Mutating an antibody against a Dictyostelium PH domain

The target is the PH domain of UDP-sugar-dependent glycosyltransferase 52 from Dictyostelium discoideum.

Target sequence (its residues carry no prefix): DYVLENYLYKKGDFFWKKYWFVLTPDSISWYKSSILKETHYPNGTILLSKIVTVDKLDPEETGKPFCLQIMTNTSIHLIQLDTEPQLEHWYHEINRMQK

Starting antibody Fv (H: for heavy, L: for light, each numbered sequentially): VH: QITLKESGPTLVKPTQTLTLTCTVSGFDRYLNFVNWIRQPPGKALEWLGVILNRNLTFYNAAFMSRLTITKDNSKNQVVLTMNNMDPVDTATYYCARDTVRSGTIIIAYWGQGTLVTVSS VL: DIQMTQSPSSLSASVGDRVTITCKASQDISKYLAWYQQKPGKAPKLLIYDASKRYTGVPDRFSGSGYGTDFTFTISSLQPEDIATYFCQQLNTFTRTFGQGTKLEIK

Modelled complex:
Amino acid sequence: DYVLENYLYKKGDFFWKKYWFVLTPDSISWYKSSILKETHYPNGTILLSKIVTVDKLDPEETGKPFCLQIMTNTSIHLIQLDTEPQLEHWYHEINRMQK
Amino acid sequence: QITLKESGPTLVKPTQTLTLTCTVSGFDRYLNFVNWIRQPPGKALEWLGVILNRNLTFYNAAFMSRLTITKDNSKNQVVLTMNNMDPVDTATYYCARDTVRSGTIIIAYWGQGTLVTVSS
Amino acid sequence: DIQMTQSPSSLSASVGDRVTITCKASQDISKYLAWYQQKPGKAPKLLIYDASKRYTGVPDRFSGSGYGTDFTFTISSLQPEDIATYFCQQLNTFTRTFGQGTKLEIK
């Protein structure tokens, strides 16, 4: 049962790529497209229970507006939302659910 | 090009406070996470701590009572402060930067290291 | 607190030999194991991350394998420039524990 989903950009090693992101009470997952969600394993998953920090980043830090950084003990993920309200909504919902 | 350089070398007397500065350049602004790691002569590397975004820090429990890591973003500097130095703290001290490869945290960028000698 | 035990502590080998070093973690660290090369007077240099992935610019004679607690680092054909001390490190927790090191010499 999902809470939020949308196309968002995620930073790869060299380039930003667009993925379909799905936020559930337990995890954040991303797929190459919304159609592939039904028939494929996600390209990646972050368990909310593993999140150490969720930070909104200033445009000066990333060169792009509306960025969110999610860190676990072993990983760092940088994503870009489309608007400031969307950024605030995802930030709030992730923090609310991870405890 | 990402570079890190520790201040020093430093001679410190027992009980004094050590202060080391790591100057970081050529970095991705969102990944300026800096570790301090030391190596006593002929011994293993010891991780001391890391400073993340918003000055969030994690310390090795063995050192946390006398260790502080702070960050001055305006000068691209990270500062290690270690109180009550002892001759056993004689070591080469490194700063090293977290980065990301395929989503995974790695430590690929190290300073050249600086010798800290603690003697009376 | 996760302890990393390397074996052996030192070894000598001839140019062209296959060299194997092991690292054992006191707890499951999944794939989050790195291998470093350190030459005298120099900072460590990352060779392998995620147990098996070569970092940029690392020759393909260096490889790694393992998952969980038991990890292996291999130099497939030893070269003279590979004289160094090799360290493993776990990155599954923020207390990023190193092994004690393995000193490699050419005989």
């Amino acid at each position: 049962d999902y809470v939020l989903e949308n196309y968002l950009y995620k930073k790869g090693d060299f380039f930003w790529k667009k993925y379909w992101f799905v936020l559930t009470p337990d995890s954040i997952s991303w797929y190459k497209s919304s159609i592939l969600k039904e028939t494929h394993y996600p390209n990646g998953t972050i368990l909310l229970s593993k999140i150490v920090t969720v930070d909104k980043l200033d445009p000066e830090e990333t060169g792009k507006p509306f960025c969110l950084q999610i860190m676990t003990n072993t990983s760092i993920h940088l994503i870009q939302l489309d608007t400031e309200p969307q950024l605030e909504h995802w930030y709030h919902e992730i923090n609310r659910m991870q405890k | 090009q990402i570079t890190l350089k520790e201040s020093g070398p430093t001679l410190v007397k027992p009980t004094q406070t050590l202060t080391l500065t790591c100057t970081v350049s050529g970095f991705d602004r969102y990944l300026n996470f800096v570790n301090w790691i030391r190596q006593p002569p002929g011994k293993a590397l010891e991780w001391l701590g890391v400073i993340l975004n918003r000055n969030l820090t994690f310390y090795n429990a063995a050192f946390m009572s006398r260790l502080t890591i702070t960050k001055d973003n305006s000068k691209n500097q990270v500062v290690l402060t270690m109180n009550n130095m002892d001759p056993v703290d004689t070591a080469t001290y490194y700063c090293a930067r977290d980065t990301v490869r395929s989503g995974t945290i790695i430590i690929a960028y190290w300073g050249q290291g600086t010798l800290v000698t603690v003697s009376s | 607190d996760i302890q990393m035990t390397q074996s052996p502590s030192s070894l000598s080998a001839s140019v062209g030999d296959r060299v194997t070093i092991t690292c054992k973690a006191s707890q499951d660290i999944s794939k989050y194991l790195a291998w470093y090369q350190q030459k005298p007077g120099k900072a460590p240099k990352l060779l392998i991350y995620d147990a098996s992935k070569r970092y940029t610019g690392v020759p393909d004679r260096f490889s790694g394998s393992g998952y969980g607690t038991d990890f292996t680092f291999t130099i497939s054909s030893l070269q003279p420039e590979d004289i160094a001390t090799y360290f493993c490190q776990q990155l599954n927790t923020f207390t990023r524990t190193f092994g004690q090191g393995t000193k490699l010499e050419i005989k």

Every structure described here, and every gain, loss or lack of change, is a computational estimate rather than a measurement.

Round 1. What happens when H:N53R and H:R54K in CDR-H2 are combined with L:F94W in CDR-L3?

Result: The set is predicted to be tolerated, and the starting design remains the parent sequence. H:R53 trades the asparagine's hydrogen bond to target Q69 for salt bridges with D55 and E61, while H:K54 preserves the bridge to D55. L:W94 adds a hydrogen bond to N73 but loses touch with V52. The gains and losses may cancel.

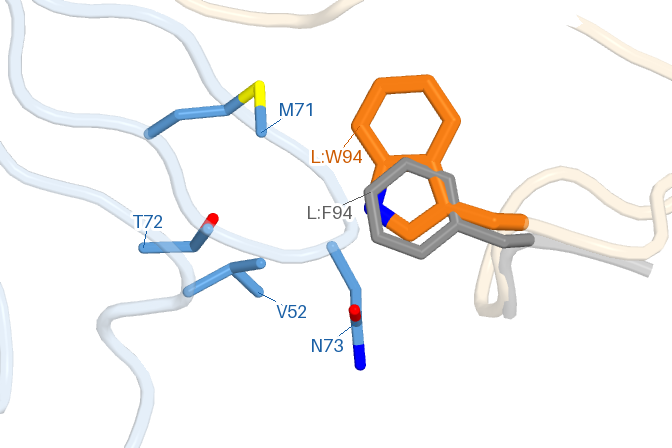
L:F94W beside target V52, M71 and N73, with the old side chain gray, the new one orange and target residues blue. Each close-up shows one of several predicted models, with close polar atoms joined by dashes; the description keeps to bonds found in a majority of the models.

Round 2. How does shortening a CDR-H1 side chain with H:L31V affect the design?

Result: The mutant is a poorer predicted binder and is dropped. Valine still reaches target I76, but H:Y30 no longer rests against L57, and H:N53 loses its hydrogen bond to Q69. The shorter, beta-branched residue may shift how the neighboring loops sit.

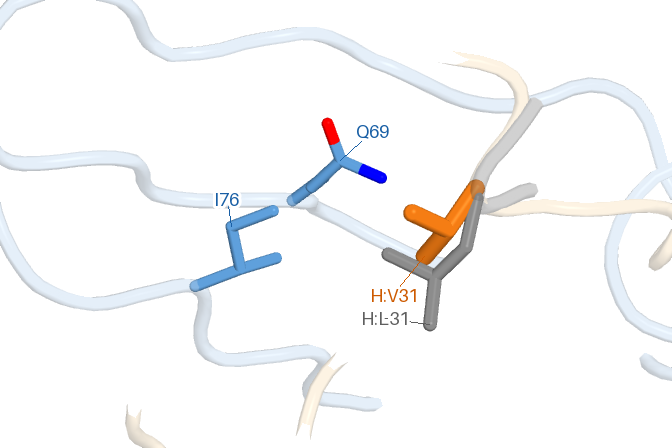
H:L31V with target Q69 and I76.

Round 3. What comes of H:R29K and H:F33M in CDR-H1, together with H:S102P in CDR-H3?

Result: This combination is predicted to be damaging and is not kept. H:K29 lies against target E61 but lacks the arginine's hydrogen bond to the E60 backbone. H:M33 retains M71 and loses I76. H:P102, which has no backbone NH, touches D13 without the serine's backbone hydrogen bond. The bonds to Q69 also disappear, so lost hydrogen bonding is a plausible cause, though no single mutation can be blamed.

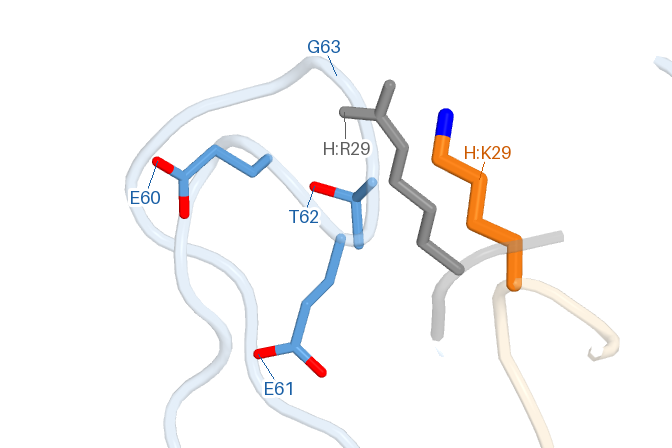
H:R29K near target E60, E61 and T62.

Round 4. What if a CDR-H3 glycine acquires a side chain through H:G103N?

Result: The mutant is a better predicted binder and becomes the parent sequence. H:N103 keeps the backbone hydrogen bond with target I76, adds a hydrogen bond to K10 and nestles against H77. A small polar group appears to suit this spot beside a lysine, enough to outweigh the loss of the bonds from H:Y30 and H:N53 to Q69 and of the contact between L:F94 and V52.

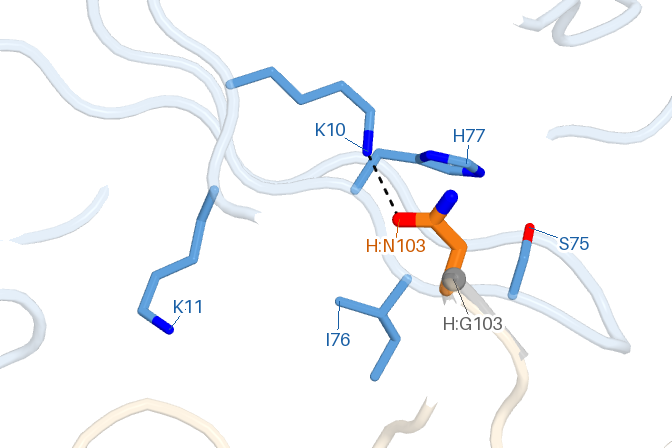
H:G103N with target K10, I76 and H77.

Round 5. How does the new parent respond to H:R29K plus the CDR-H3 mutations H:S102H and H:I105T?

Result: They are predicted to be severely damaging and are discarded. The complex cannot be modelled reliably, so only the old contacts offer clues. H:R29 bonds to target E60, H:S102 bonds to D13, and H:I105 lies across M71, T74, S75 and I76. A smaller, polar threonine may cover that patch poorly, but its effect cannot be separated from the others.

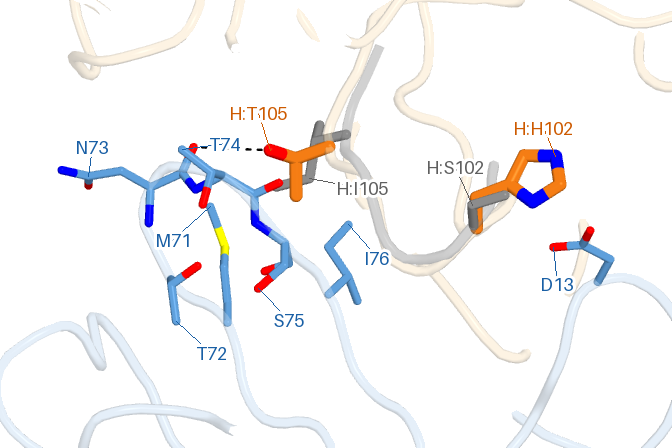
H:I105T and H:S102H with target D13 and the stretch from M71 to I76.

Round 6. What does H:N103L, which swaps an amide for a hydrocarbon of similar size, do in CDR-H3?

Result: It gives a far poorer predicted binder, so asparagine stays. No trustworthy placement on the target emerges. Leucine's side chain cannot reproduce the hydrogen bond to K10, but glycine lacks that bond too and still yields a defined complex. This suggests a further cost to putting hydrophobic bulk in a polar site.

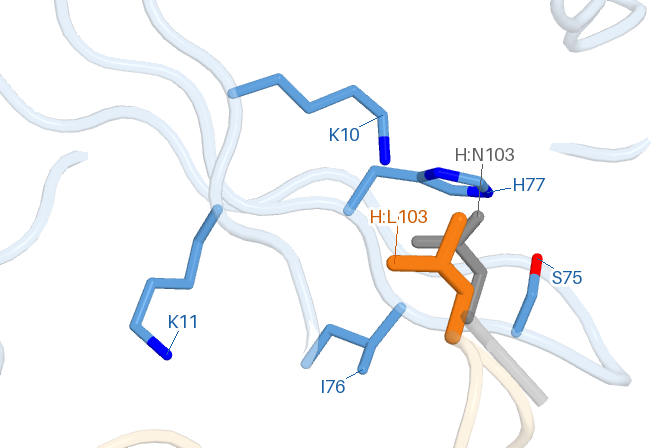
H:N103L with target K10, I76 and H77.

Round 7. What follows from replacing an arginine in each of CDR-H1 and CDR-H3, using H:R29L and H:R101K?

Result: The pair is predicted to be highly damaging, and the parent stands. H:R29 bonds to the backbone of target E60 and leans on E61, whereas H:L29 makes no lasting contact. Nearby, H:Y30 loses L78 and H:L31 picks up L57 and E61. H:K101 only grazes D13, as the arginine does. The contacts point toward a disturbed CDR-H1, although neither mutation is tested alone.

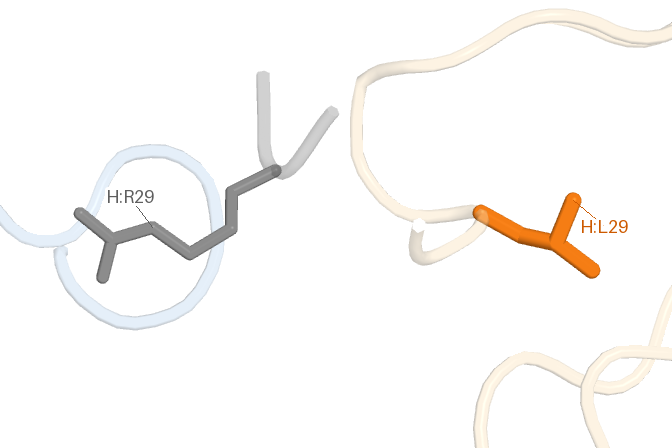
H:R29L, with the old binder laid onto the new pose and no target residue close enough to draw.

Round 8. How does the design fare with H:N103D in CDR-H3 and L:T93N in CDR-L3?

Result: The pair is predicted to be advantageous, and both mutations enter the parent sequence. H:D103 turns the hydrogen bond with target K10 into a salt bridge while keeping its contacts with I76 and H77. L:N93 brushes N73, where threonine has no stable contact. Charge pairing with the lysine is an appealing explanation, but the light-chain mutation may also contribute.

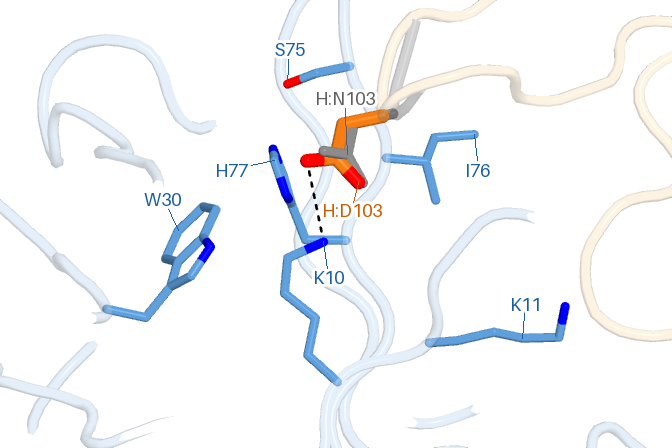
H:N103D among target K10, W30, I76 and H77.

Round 9. What is the effect of the conservative mutations H:D28E in CDR-H1 and H:T104S in CDR-H3?

Result: Predicted binding is about the same, and neither is adopted. Neither H:D28 nor H:E28 engages the target steadily, and H:S104 skims T74 and S75 just as threonine does. Similar chemistry at such peripheral positions probably leaves little to change.

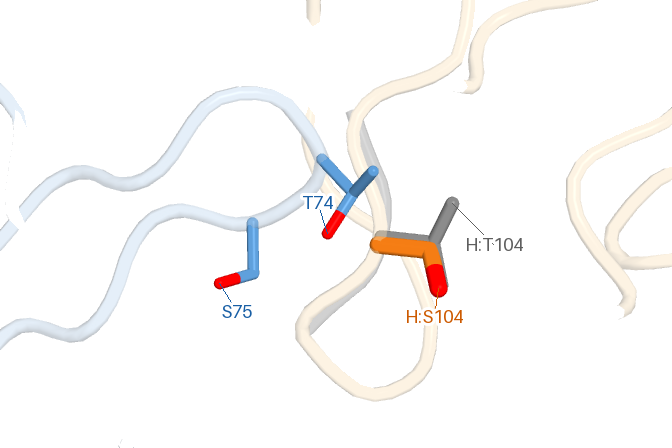
H:T104S beside target T74 and S75.

Round 10. What happens when H:F33I removes a ring from CDR-H1 and H:F58Y adds a hydroxyl to CDR-H2?

Result: The two are predicted to be tolerated, leaving the parent unchanged. H:I33 holds on to target M71 but not I76, and H:L52 also slips away from M71. H:Y58 makes a faint contact with V52 that phenylalanine lacks. The ring of H:F33 therefore seems dispensable in this setting.

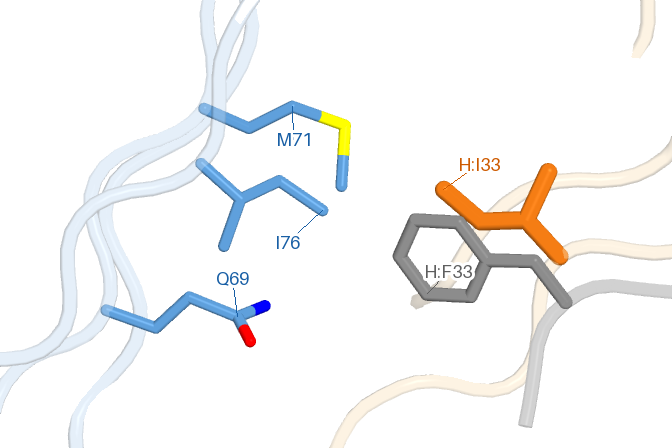
H:F33I with target Q69, M71 and I76.

Round 11. What does a positive charge introduced into CDR-H2 by H:T57K do?

Result: The mutant is a comparable predicted binder and is not carried forward. Neither threonine nor lysine makes a persistent contact with the target, so the new charge apparently finds no partner there.

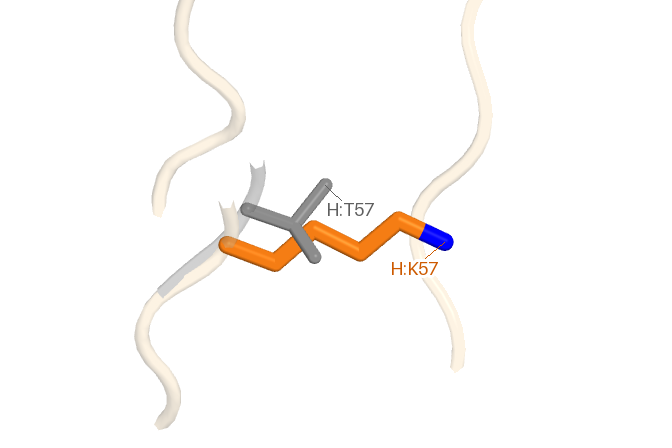
H:T57K, with no target residue near enough to draw.

Round 12. What if H:T57K is joined by H:D103G and H:T104R in CDR-H3?

Result: This design is a poorer predicted binder and is set aside. H:G103 keeps the backbone bond with target I76 but gives up the K10 salt bridge and the contact with H77. H:R104 only skirts T74 and S75, H:K57 stays unengaged, and H:S102 gains a hydrogen bond to D13. Since H:T57K is tolerated alone, suspicion falls on CDR-H3, particularly the missing aspartate.

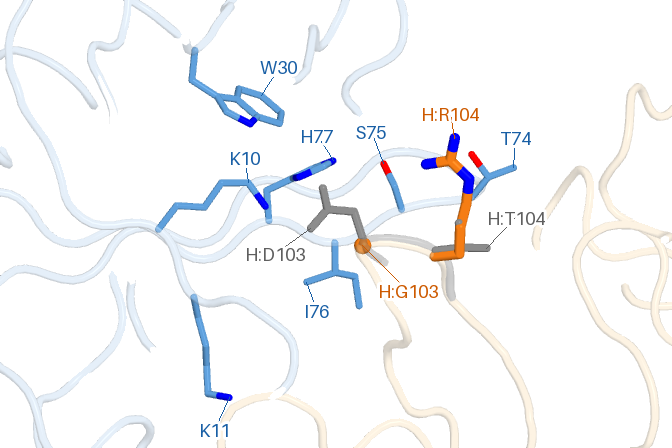
H:D103G and H:T104R with target K10 and the stretch from T74 to H77.

Round 13. How does H:T104S behave by itself?

Result: It is predicted to be tolerated, and the parent keeps threonine. Both residues touch target T74 and S75 only lightly. In agreement with round 9, the threonine's methyl group seems to add little.

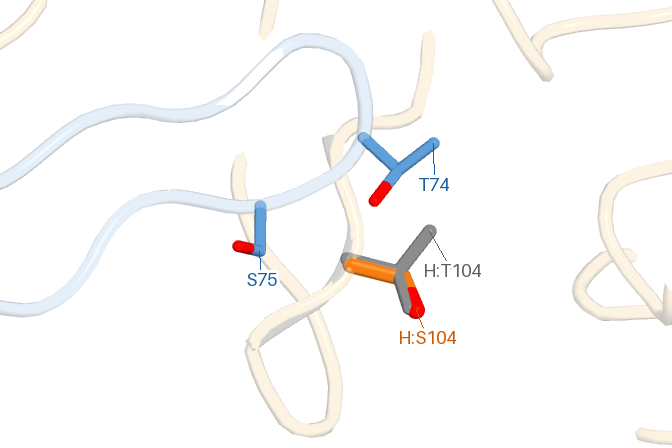
H:T104S next to target T74 and S75.

Round 14. What comes of placing a long, charged side chain in CDR-L3 with L:T95R?

Result: The predicted effect is neutral, and the mutation is not retained. Neither residue settles against the target. Elsewhere H:I105 gains contact with M71, evidently without much consequence.

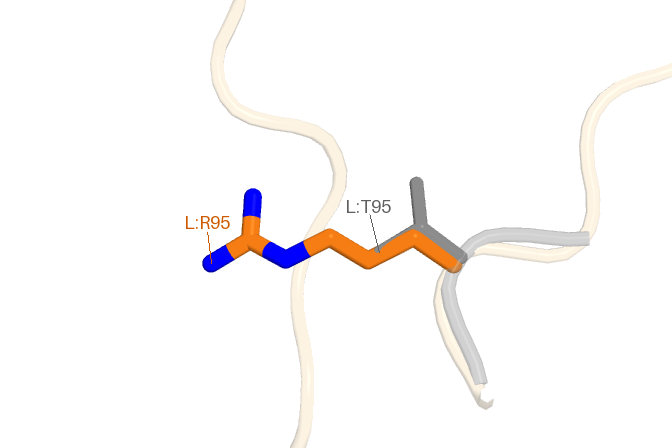
L:T95R, with no target residue within drawing range.

Round 15. How does the interface respond when H:Y30R exchanges a CDR-H1 aromatic residue for a basic one?

Result: The exchange is predicted to be tolerated, and tyrosine stays in the parent. H:Y30 lies against target L57, E61, T62 and L78. Arginine keeps the two leucines and loses E61 and T62, but hydrogen bonds to Q69 through both backbone and side chain, while L:F94 regains V52. The arginine's aliphatic stem may stand in for the ring, with the new bonds making up the difference.

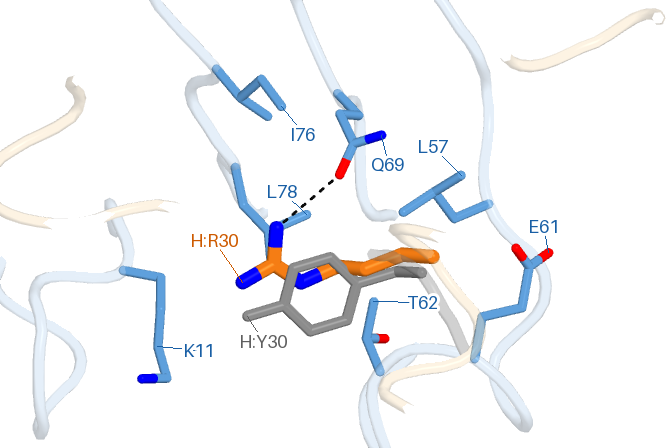
H:Y30R among target L57, E61, T62, Q69 and L78.

Round 16. What is the outcome of pairing H:D103G with L:N92Y in CDR-L3?

Result: The pair is predicted to be damaging and is rejected. Glycine again forfeits the contacts with target K10 and H77. L:Y92, like the asparagine, only brushes N73 and T74, while H:F58 and L:F94 both gain contact with V52. Both designs that return to H:G103 fare worse, which supports a role for the aspartate, although each carries other mutations.

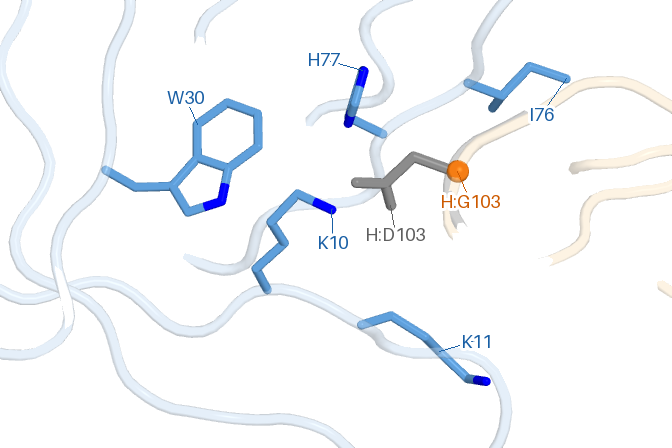
H:D103G with target K10, I76 and H77.

Round 17. What happens when H:F33I, H:F58Y and L:N92Y are made together?

Result: The design is a better predicted binder, and all three join the parent sequence. H:I33 keeps target M71 and loses I76, while H:Y58 and L:F94 now both sit against V52. Only L:N92Y distinguishes this design from the neutral one of round 10, so it helps in this background. Its own marginal contacts with N73 and T74 are unchanged and do not explain why. The benefit may be indirect, through a closer fit around V52.

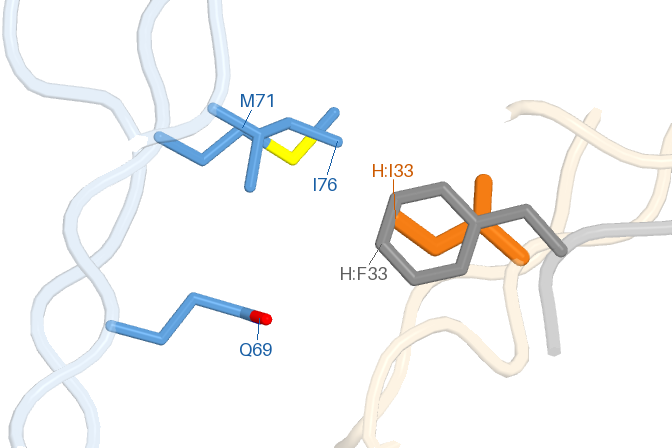
H:F33I alongside target Q69, M71 and I76.

The best design overall comes from round 17. It carries H:F33I, H:F58Y, H:G103D, L:N92Y and L:T93N, has a confidently modelled interface, and is a far better predicted binder than the starting antibody.

Final sequence: VH: QITLKESGPTLVKPTQTLTLTCTVSGFDRYLNIVNWIRQPPGKALEWLGVILNRNLTYYNAAFMSRLTITKDNSKNQVVLTMNNMDPVDTATYYCARDTVRSDTIIIAYWGQGTLVTVSS VL: DIQMTQSPSSLSASVGDRVTITCKASQDISKYLAWYQQKPGKAPKLLIYDASKRYTGVPDRFSGSGYGTDFTFTISSLQPEDIATYFCQQLYNFTRTFGQGTKLEIK

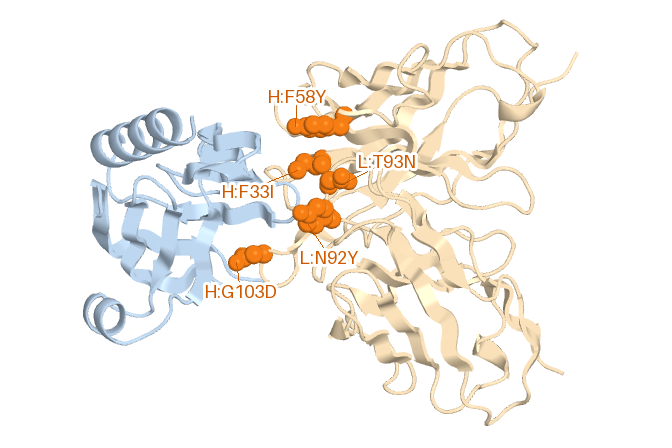
The whole final complex, with the target pale blue, the binder pale orange and side chains that differ from the start as orange spheres.

The predictions favor a CDR-H3 that pairs its backbone with target T74 and I76 and offers a small polar side chain to K10 and H77. H:N103 improves on glycine by itself, and the best designs have the acidic H:D103. Around it, H:S102 supplies a backbone bond to D13, and the hydrophobic H:V100 and H:I105 cover I76.

They also favor nonpolar cover across target I76, M71 and V52, provided by the aliphatic H:L31, H:I33 and H:L52 and the aromatic H:Y58 and L:F94, with L:Y32 against T74. H:I33 and H:Y58 bring a predicted gain only in company with L:Y92. Toward the target's acidic patch, H:R54 pairs with E61, and either H:Y30 or H:R30 can reach L78.

The predictions argue most directly against leucine or glycine in place of H:D103 and against valine in place of H:L31. Every design that replaces H:R29, H:R101, H:S102 or H:I105 also fares worse, though these are only changed in combinations. Adding positive charge where there is no steady target contact, as with H:T57K or L:T95R, brings no predicted benefit.